The binder covers a long, mostly helical face of an ESAT-6-like protein from Mycobacteriaceae. Isoleucine, methionine, phenylalanine and alanine form a hydrophobic strip along this face, with polar side chains at its edges. The starting design, a 63-residue minibinder, lays two helices against it.

Target sequence: MSDFMTDPDAMRDYSGRFANHATNIQADAQKAYASSQGIAGAGWDGHANKTSSATVEEMMRAFRNIENQMHFVSDNLRTSADTYEQQEQASSAALKS

Starting design: DDSEEERKKHIAIIISFLKNVAESIQGIDGAKVNLKKVIRIYIKLFDDEEGKEALREILESLD

Backbone model:
């Protein structure tokens, strides 16, 4: 982590991975929800196995929170990388003068 | 039985997805709390003991 935190390119790479994961989680949550309905429909008594709308809403809310938190981390890491790189460029320019 | 096989496919898809999310959020405590909520819901929904055990292992990895 410490070497990672002093390397803006590595920080931006991790930021991109989090953003990609967050985007993929959004799409994959829809597939997981469809699979949850498939389990309910494929059960003994498909009608009795239906997931309640309150339960579905709770799950979708939790996924939305996870996605938001991943995007928040991704954005902060990218901003930190950019800020660190700008400080390095400013230091380098001062030395050249 | 085709029905049972289809159910196992859906269970596997859900477990694989939750594992991927768990790995992605290991450094994010708030996201762990939310994922634990989802996993506990799926433990209640699954009728398959092997599937429930897989979910419990994911749940433990978030501690």
């Amino acid at each position: 982590m410490s070497d990672f935190m002093t390397d803006p390119d590595a920080m931006r790479d991790y930021s991109g991975r989090f953003a990609n994961h967050a985007t993929n989680i959004q799409a994959d949550a829809q597939k997981a929800y469809a699979s949850s309905q498939g389990i309910a429909g494929a059960g003994w008594d498909g009608h009795a196995n239906k997931t309640s709308s309150a339960t579905v809403e709770e799950m979708m809310r939790a996924f939305r929170n996870i996605e938001n938190q991943m995007h928040f981390v991704s954005d902060n890491l990218r901003t930190s990388a950019d800020t660190y790189e700008q400080q390095e460029q400013a230091s380098s320019a001062a030395l050249k003068s | 039985d085709d029905s049972e096989e289809e159910r196992k496919k859906h269970i596997a898809i859900i477990i694989s997805f939750l594992k991927n999310v768990a790995e992605s959020i290991q450094g994010i405590d708030g996201a762990k709390v939310n994922l634990k909520k989802v996993i506990r819901i799926y433990i209640k929904l699954f009728d398959d003991e092997e599937g429930k055990e897989a979910l419990r292992e994911i749940l433990e990895s978030l501690d």

All structures and outcomes here are computed rather than measured, so real binding may differ. Each mutant is made from the working design, the best so far, and compared with it.

## Mutant 1: R7A+F17L+V21F

The set R7A+F17L+V21F is predicted to underperform the starting design and is dropped. In the binder's first helix, Arg7 only grazes the target, Phe17 spreads over target Ile25, Asp28, Ala29, Ala32 and Phe63, and Val21 meets target Ile25. The mutant cannot be placed reliably, so no single edit can be blamed.

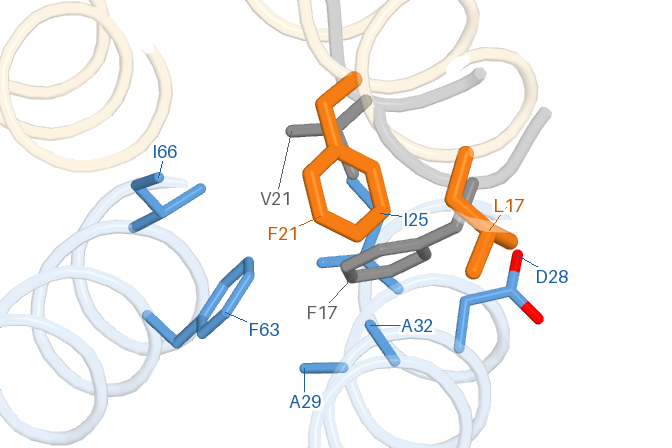
F17L and V21F near target Ile25, Ala32 and Phe63, with old side chains in gray, new ones in orange and target residues in blue. Here and below, any dashes link polar atoms that lie close in one sampled model; a bond that most other predictions lack is treated as absent in the text.

## Mutant 2: N34E

Modeled here is N34E, which appears to enhance binding. In the binder's second helix, glutamate does what asparagine did, lying against target Ala62, Asn65 and Ile66 and hydrogen bonding to Asn65. The contacts do not explain the gain, though glutamate's greater preference for helices may contribute. N34E joins the working design.

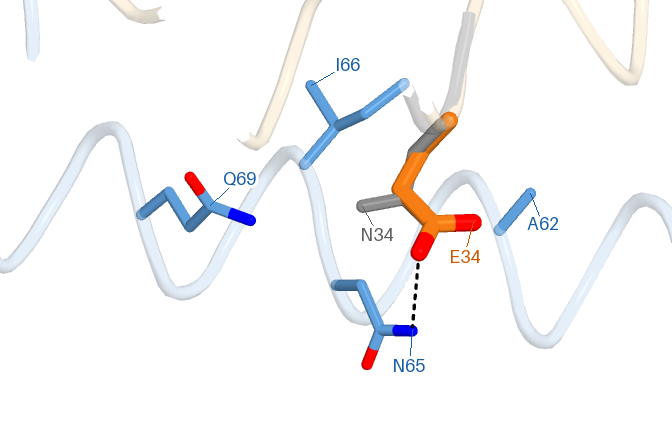
N34E beside target Ala62, Asn65 and Ile66.

## Mutant 3: A31T

With A31T, the binder is expected to be far poorer than the working design. Threonine keeps alanine's contact with target Ile66 and its backbone hydrogen bond to target Gln69, but binder Ile28, Glu34 and Leu35 lose target Met70, Ala62 and Phe63, respectively. A branched side chain may crowd this spot and disturb its neighbors. Alanine stays.

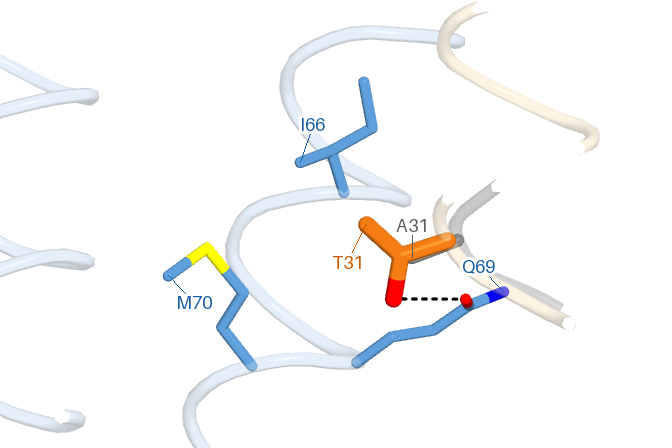
A31T beside target Ile66, Gln69 and Met70.

## Mutant 4: V21A

The predicted effect of V21A is to weaken binding. Binder Val21 rests against target Ile25 and Phe63, whereas alanine scarcely reaches Ile25, and binder Leu35 also loses Phe63. A lone methyl group probably leaves this hydrophobic patch underfilled. Valine is retained.

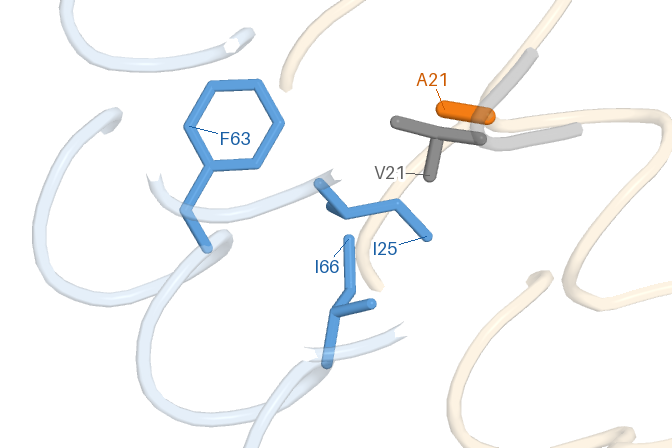
V21A near target Ile25, Phe63 and Ile66.

## Mutant 5: R7K

R7K is computed to match the working design and is not kept. Binder Arg7 lies along target Ile39 and Trp44, while lysine reaches only Ile39, and binder Val21 slips off target Phe63. Lysine's similarly long, positive side chain seems an adequate substitute.

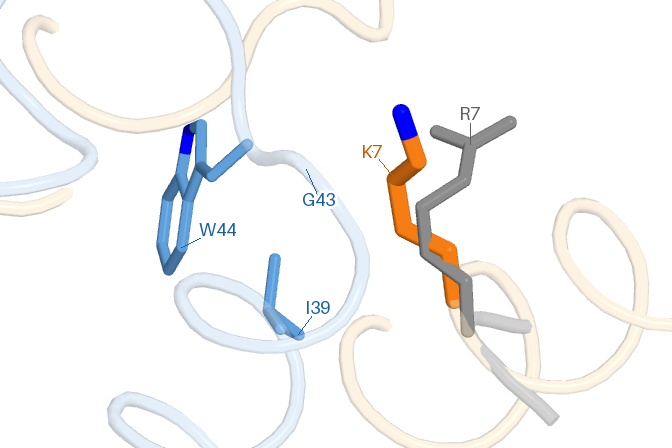
R7K near target Ile39 and Trp44.

## Mutant 6: H10Y

When H10Y is modeled, binding appears unaffected. Tyrosine stays against target Ser35 and Ile39 but gives up histidine's hydrogen bond to Ser35 and its contact with target Gly38. Either these matter little or the larger ring compensates. The binder keeps His10.

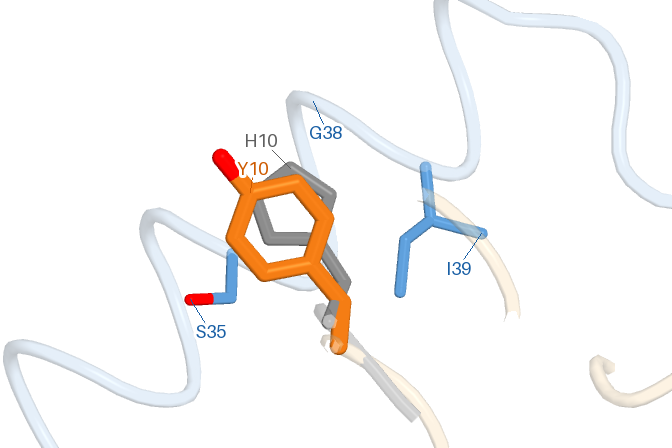
H10Y beside target Ser35, Gly38 and Ile39.

## Mutant 7: I14T+A31Y+Y42I

I14T+A31Y+Y42I gives what is predicted to be a much poorer binder, and it is discarded. Beforehand, binder Ile14 touches target Ser35, binder Ala31 sits against target Ile66, and binder Tyr42 hydrogen bonds to target Ser36 while covering Met59. No dependable pose emerges afterward. Crowding at binder position 31 would fit the threonine result, but the other edits could also be responsible.

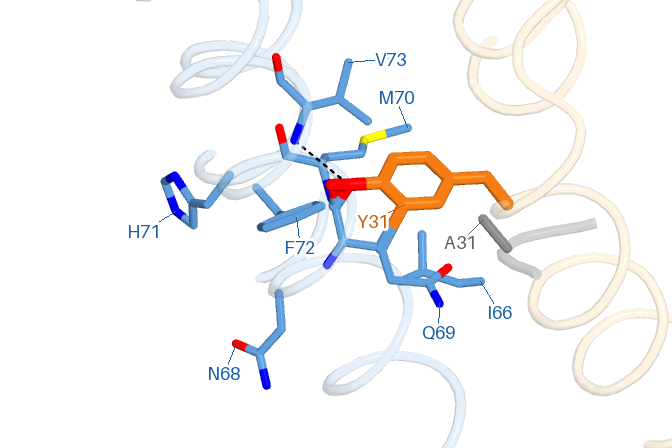
A31Y near target Ile66, Gln69, Met70 and Val73.

## Mutant 8: I28V

I28V is expected to leave binding as it is. In the binder's loop, valine covers target Phe18, Met70 and Val73 as isoleucine does, and adds Gln69. The binder's second helix loses some contacts, including the backbone hydrogen bond from Ala31. Either branched hydrophobic residue seems to suit this patch, and isoleucine remains.

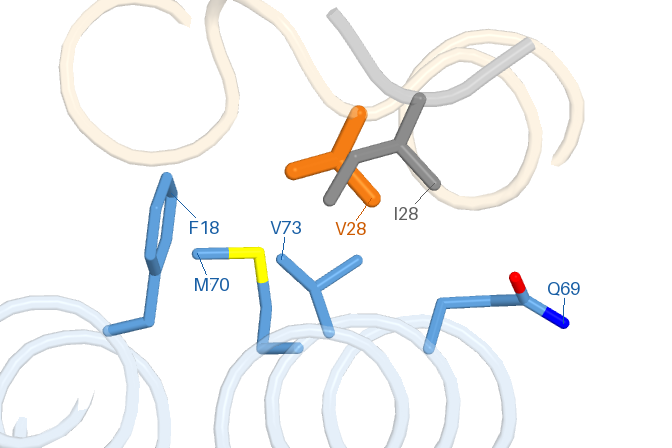
I28V among target Phe18, Gln69, Met70 and Val73.

## Mutant 9: I13F

I13F is predicted to outperform the working design. Binder Ile13 merely brushes target Ser35, but phenylalanine settles against target Lys31 and Ala32. Binder Tyr42 also gains a hydrogen bond to the backbone of target Ala32. The ring plausibly helps by reaching nonpolar surface, which even lysine offers along its hydrocarbon stem. I13F is carried forward.

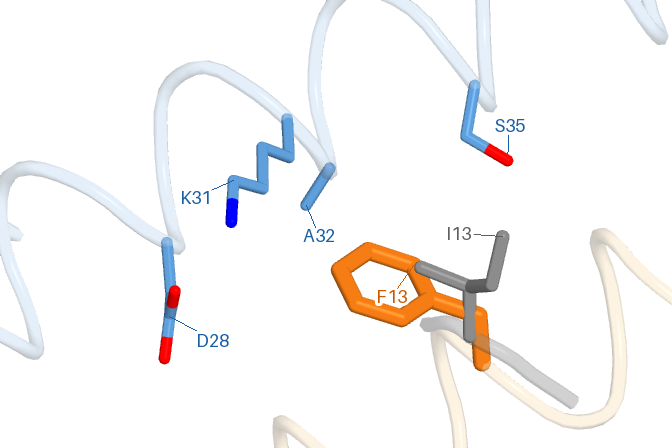
I13F beside target Lys31, Ala32 and Ser35.

## Mutant 10: F13V+N20L+G30S

Modeled together, F13V+N20L+G30S appear to impair binding. Binder Val13 loses the ring's contacts with target Lys31 and Ala32, and binder Leu20 loses asparagine's faint touch on target His21. Binder Ser30 gains a hydrogen bond to target Gln69, while neighboring Ala31 loses its own. The missing ring is a plausible cause, though this mutant cannot separate the edits. None is kept.

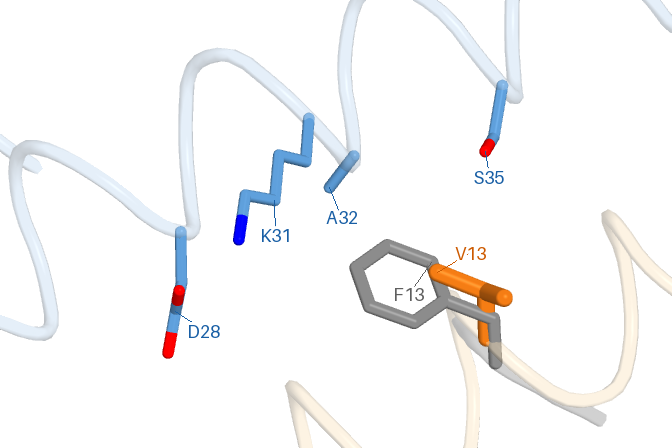
F13V near target Asp28, Lys31, Ala32 and Ser35.

## Mutant 11: F13V

With F13V alone, the binder is expected to be poorer than the working design. Valine touches target Ser35 instead of Lys31 and Ala32, and binder Tyr42 loses its hydrogen bond to the target backbone. Removing the ring is thus enough to do harm, probably because valine, like isoleucine, lacks the reach. Phenylalanine stays.

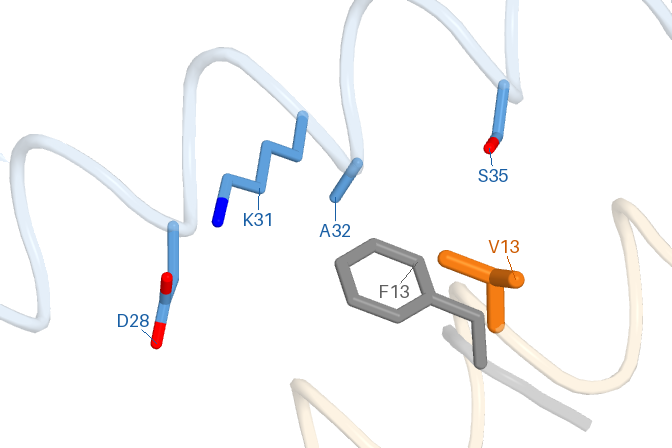
F13V beside target Lys31, Ala32 and Ser35.

## Mutant 12: K19R

K19R leaves predicted binding unchanged and is not adopted. Neither side chain makes lasting contact with the target. Binder Ile28 regains target Met70, while binder Tyr42 again loses its bond to the target backbone, suggesting that this bond alone does not decide the outcome.

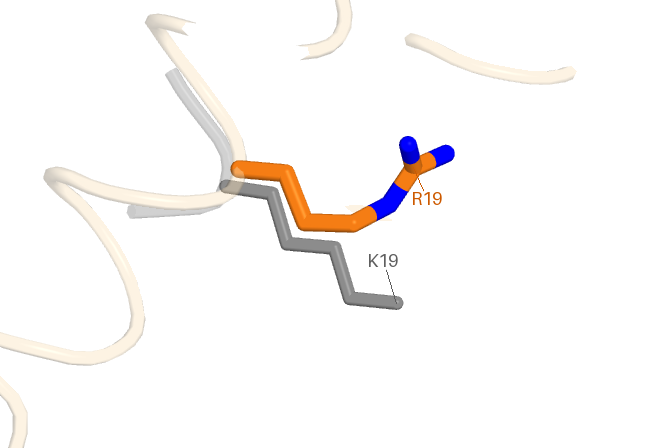
K19R, with no target residue close enough to be drawn.

## Mutant 13: R7K+V21A+S24Q

The set R7K+V21A+S24Q is computed to underperform the working design and is dropped. Binder Lys7 loses target Ile39, and binder Ala21 keeps target Ile25 but loses Phe63. Binder Gln24 preserves serine's hydrogen bond to target His21 and adds packing against His21 and Ile25. V21A is the likeliest cause, since it was unfavorable alone and R7K was neutral.

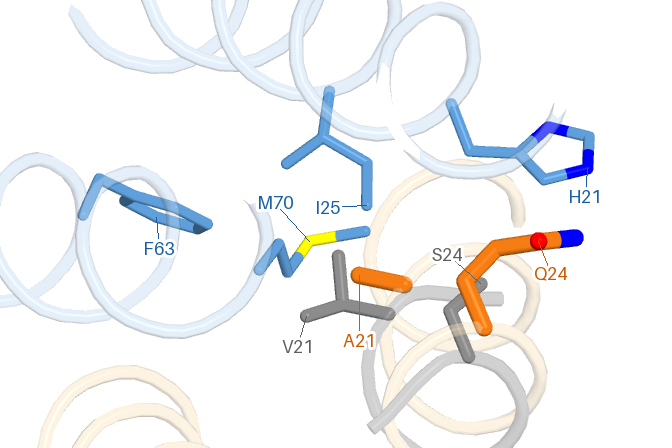
S24Q and V21A near target His21, Ile25 and Phe63.

## Mutant 14: H10D

As modeled, H10D appears to make no difference to binding. Aspartate reproduces histidine's hydrogen bond to target Ser35 and its contacts with Ser35 and Ile39, while binder Leu45 picks up target Trp44. With tyrosine also tolerated, binder position 10 seems permissive about size and charge. Histidine remains.

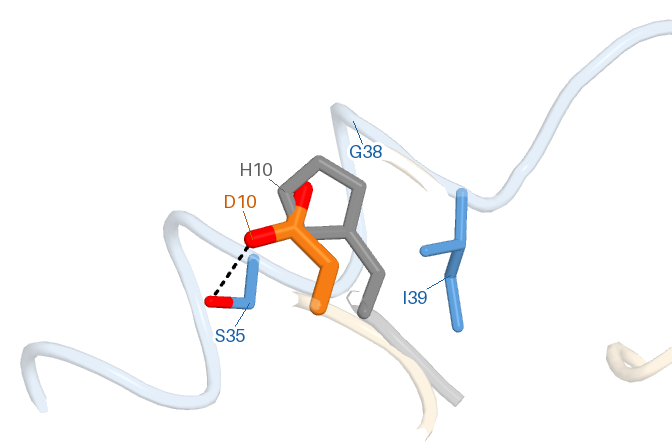
H10D beside target Ser35, Gly38 and Ile39.

## Mutant 15: F17L+S24Q+V38I

F17L+S24Q+V38I yields a binder predicted to be better than the working design. Binder Leu17 keeps target Asp28, Ala32 and Phe63 but releases Ile25 and Ala29. Binder Gln24 trades serine's hydrogen bond with target His21 for packing, and binder Ile38 adds target Ala62 to valine's contacts with Met59 and Phe63. Elsewhere, binder Phe13 shifts from target Ala32 to Ser35, and binder Leu45 gains target Ile39.

A smaller side chain on one helix and a larger one on the other may fit the strip better, but no edit can be credited alone. All three are carried forward, even though F17L and S24Q each appeared earlier in an unfavorable set.

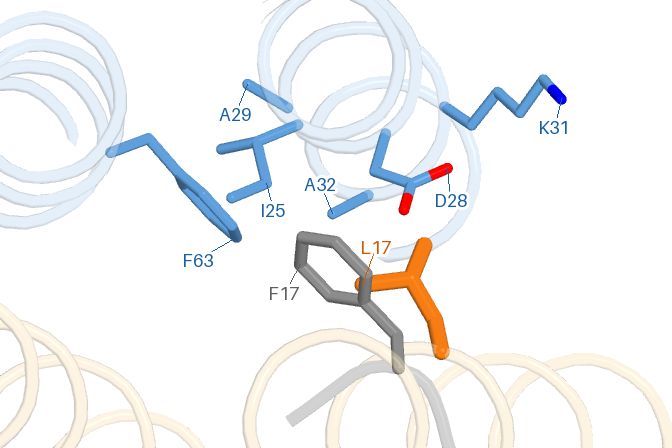
F17L among target Ile25, Asp28, Ala32 and Phe63.

## Mutant 16: D2S

D2S is expected to leave binding where it stands. Near the binder's amino terminus, neither aspartate nor serine holds on to the target, so the lost charge probably matters little. The edit is not kept.

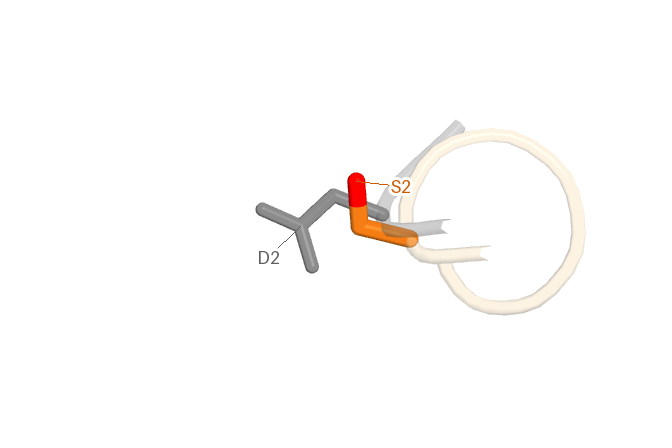
D2S, with no target residue near enough to show.

## Mutant 17: L45Q

L45Q is predicted to underperform the working design. Binder Leu45 nestles among target Ile39, Ala40 and Trp44, whereas glutamine turns to hydrogen bond with target Thr51. Binder Arg7 and Ile11 also lose target Ile39. New hydrogen bonds, including those from binder Gln24 to target His21 and Asn24, apparently cannot repay the lost hydrophobic burial. Leucine stays.

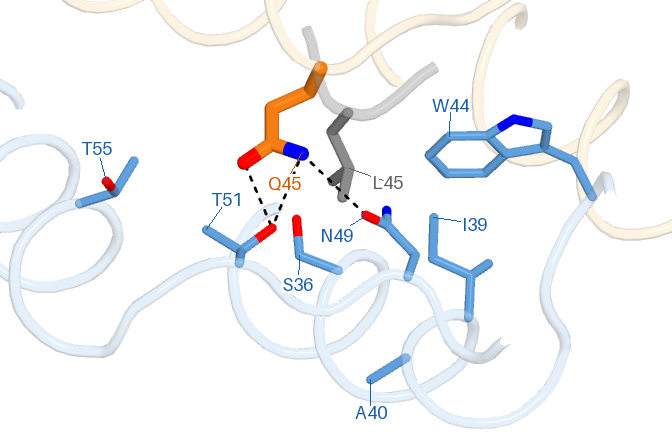
L45Q near target Ile39, Ala40, Trp44 and Thr51.

## Mutant 18: V21T+Q26A+L45Q

Modeled here is V21T+Q26A+L45Q, which appears to impair binding. Binder Thr21 keeps target Ile25 and adds Ile66, while binder position 26 stays off the interface. Binder Gln45 loses leucine's hydrophobic cluster and finds no stable partner. The binder shifts, and its His10 no longer hydrogen bonds to target Ser35. L45Q, unfavorable alone, is the main suspect, and the set is dropped.

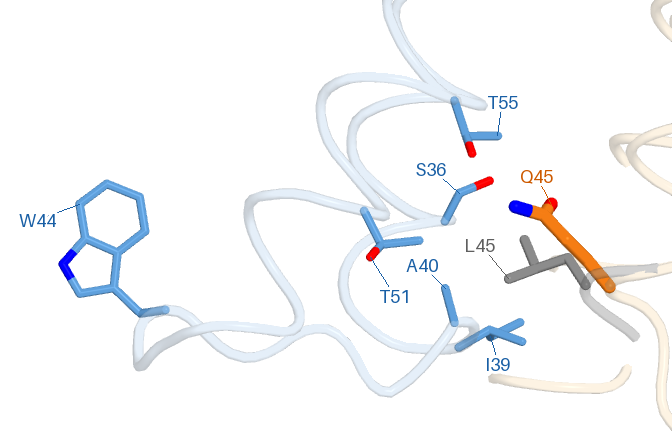
L45Q beside target Ile39, Ala40 and Trp44.

## Mutant 19: R7K+V21T+I28V

With R7K+V21T+I28V, the binder is expected to be on par with the working design. Binder Lys7 still touches target Ile39 but lacks arginine's hydrogen bond to its backbone. Binder Thr21 keeps target Ile25, and binder Val28 retains the loop's contacts and adds target Gln69. Threonine resembles valine in shape, which may explain why it seems tolerated where alanine is not. None of these edits is adopted.

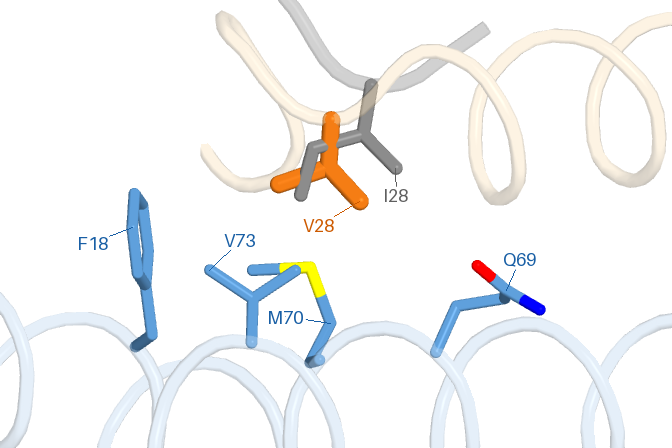
I28V beside target Phe18, Gln69, Met70 and Val73.

## The final design

The best design overall is mutant 15, which carries I13F+F17L+S24Q+N34E+V38I relative to the start. It is predicted to bind far better than the starting design, and its interface is modeled with confidence.

Final design: DDSEEERKKHIAFIISLLKNVAEQIQGIDGAKVELKKIIRIYIKLFDDEEGKEALREILESLD

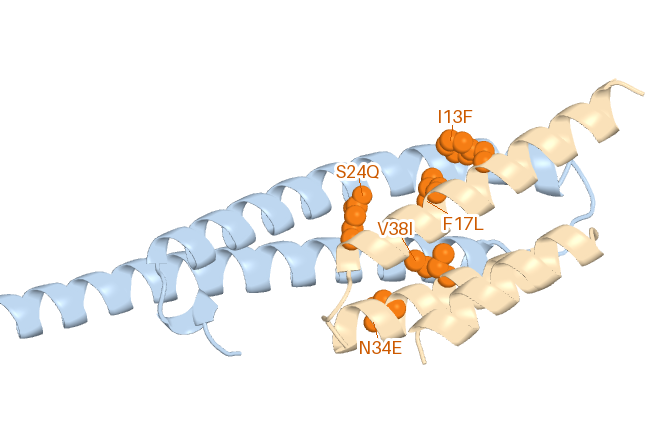
The final complex, with the target in pale blue, the binder in pale orange and side chains that differ from the start as orange spheres.

## What this target wants

The predictions favor well-fitted hydrophobic cover along the whole strip. On the binder's first helix, that means an aromatic ring at 13 reaching target Lys31 and a valine-sized residue at 21 against target Ile25. In the loop, isoleucine or valine at 28 covers target Phe18, Met70 and Val73. On the second helix, they favor alanine at 31, glutamate at 34 beside target Asn65, and leucine at 45 against target Ile39, Ala40 and Trp44. Binder Leu17, Gln24 and Ile38 are favored as a group. Binder Tyr42 bridges target Ser36 and Met59, though it is never edited alone.

Binder positions 2, 7, 10 and 19 tolerate the single edits tried. The predictions argue against adding bulk at 31, shrinking 13 or 21, or trading the hydrophobic side chain at 45 for a polar one, even when that brings a new hydrogen bond.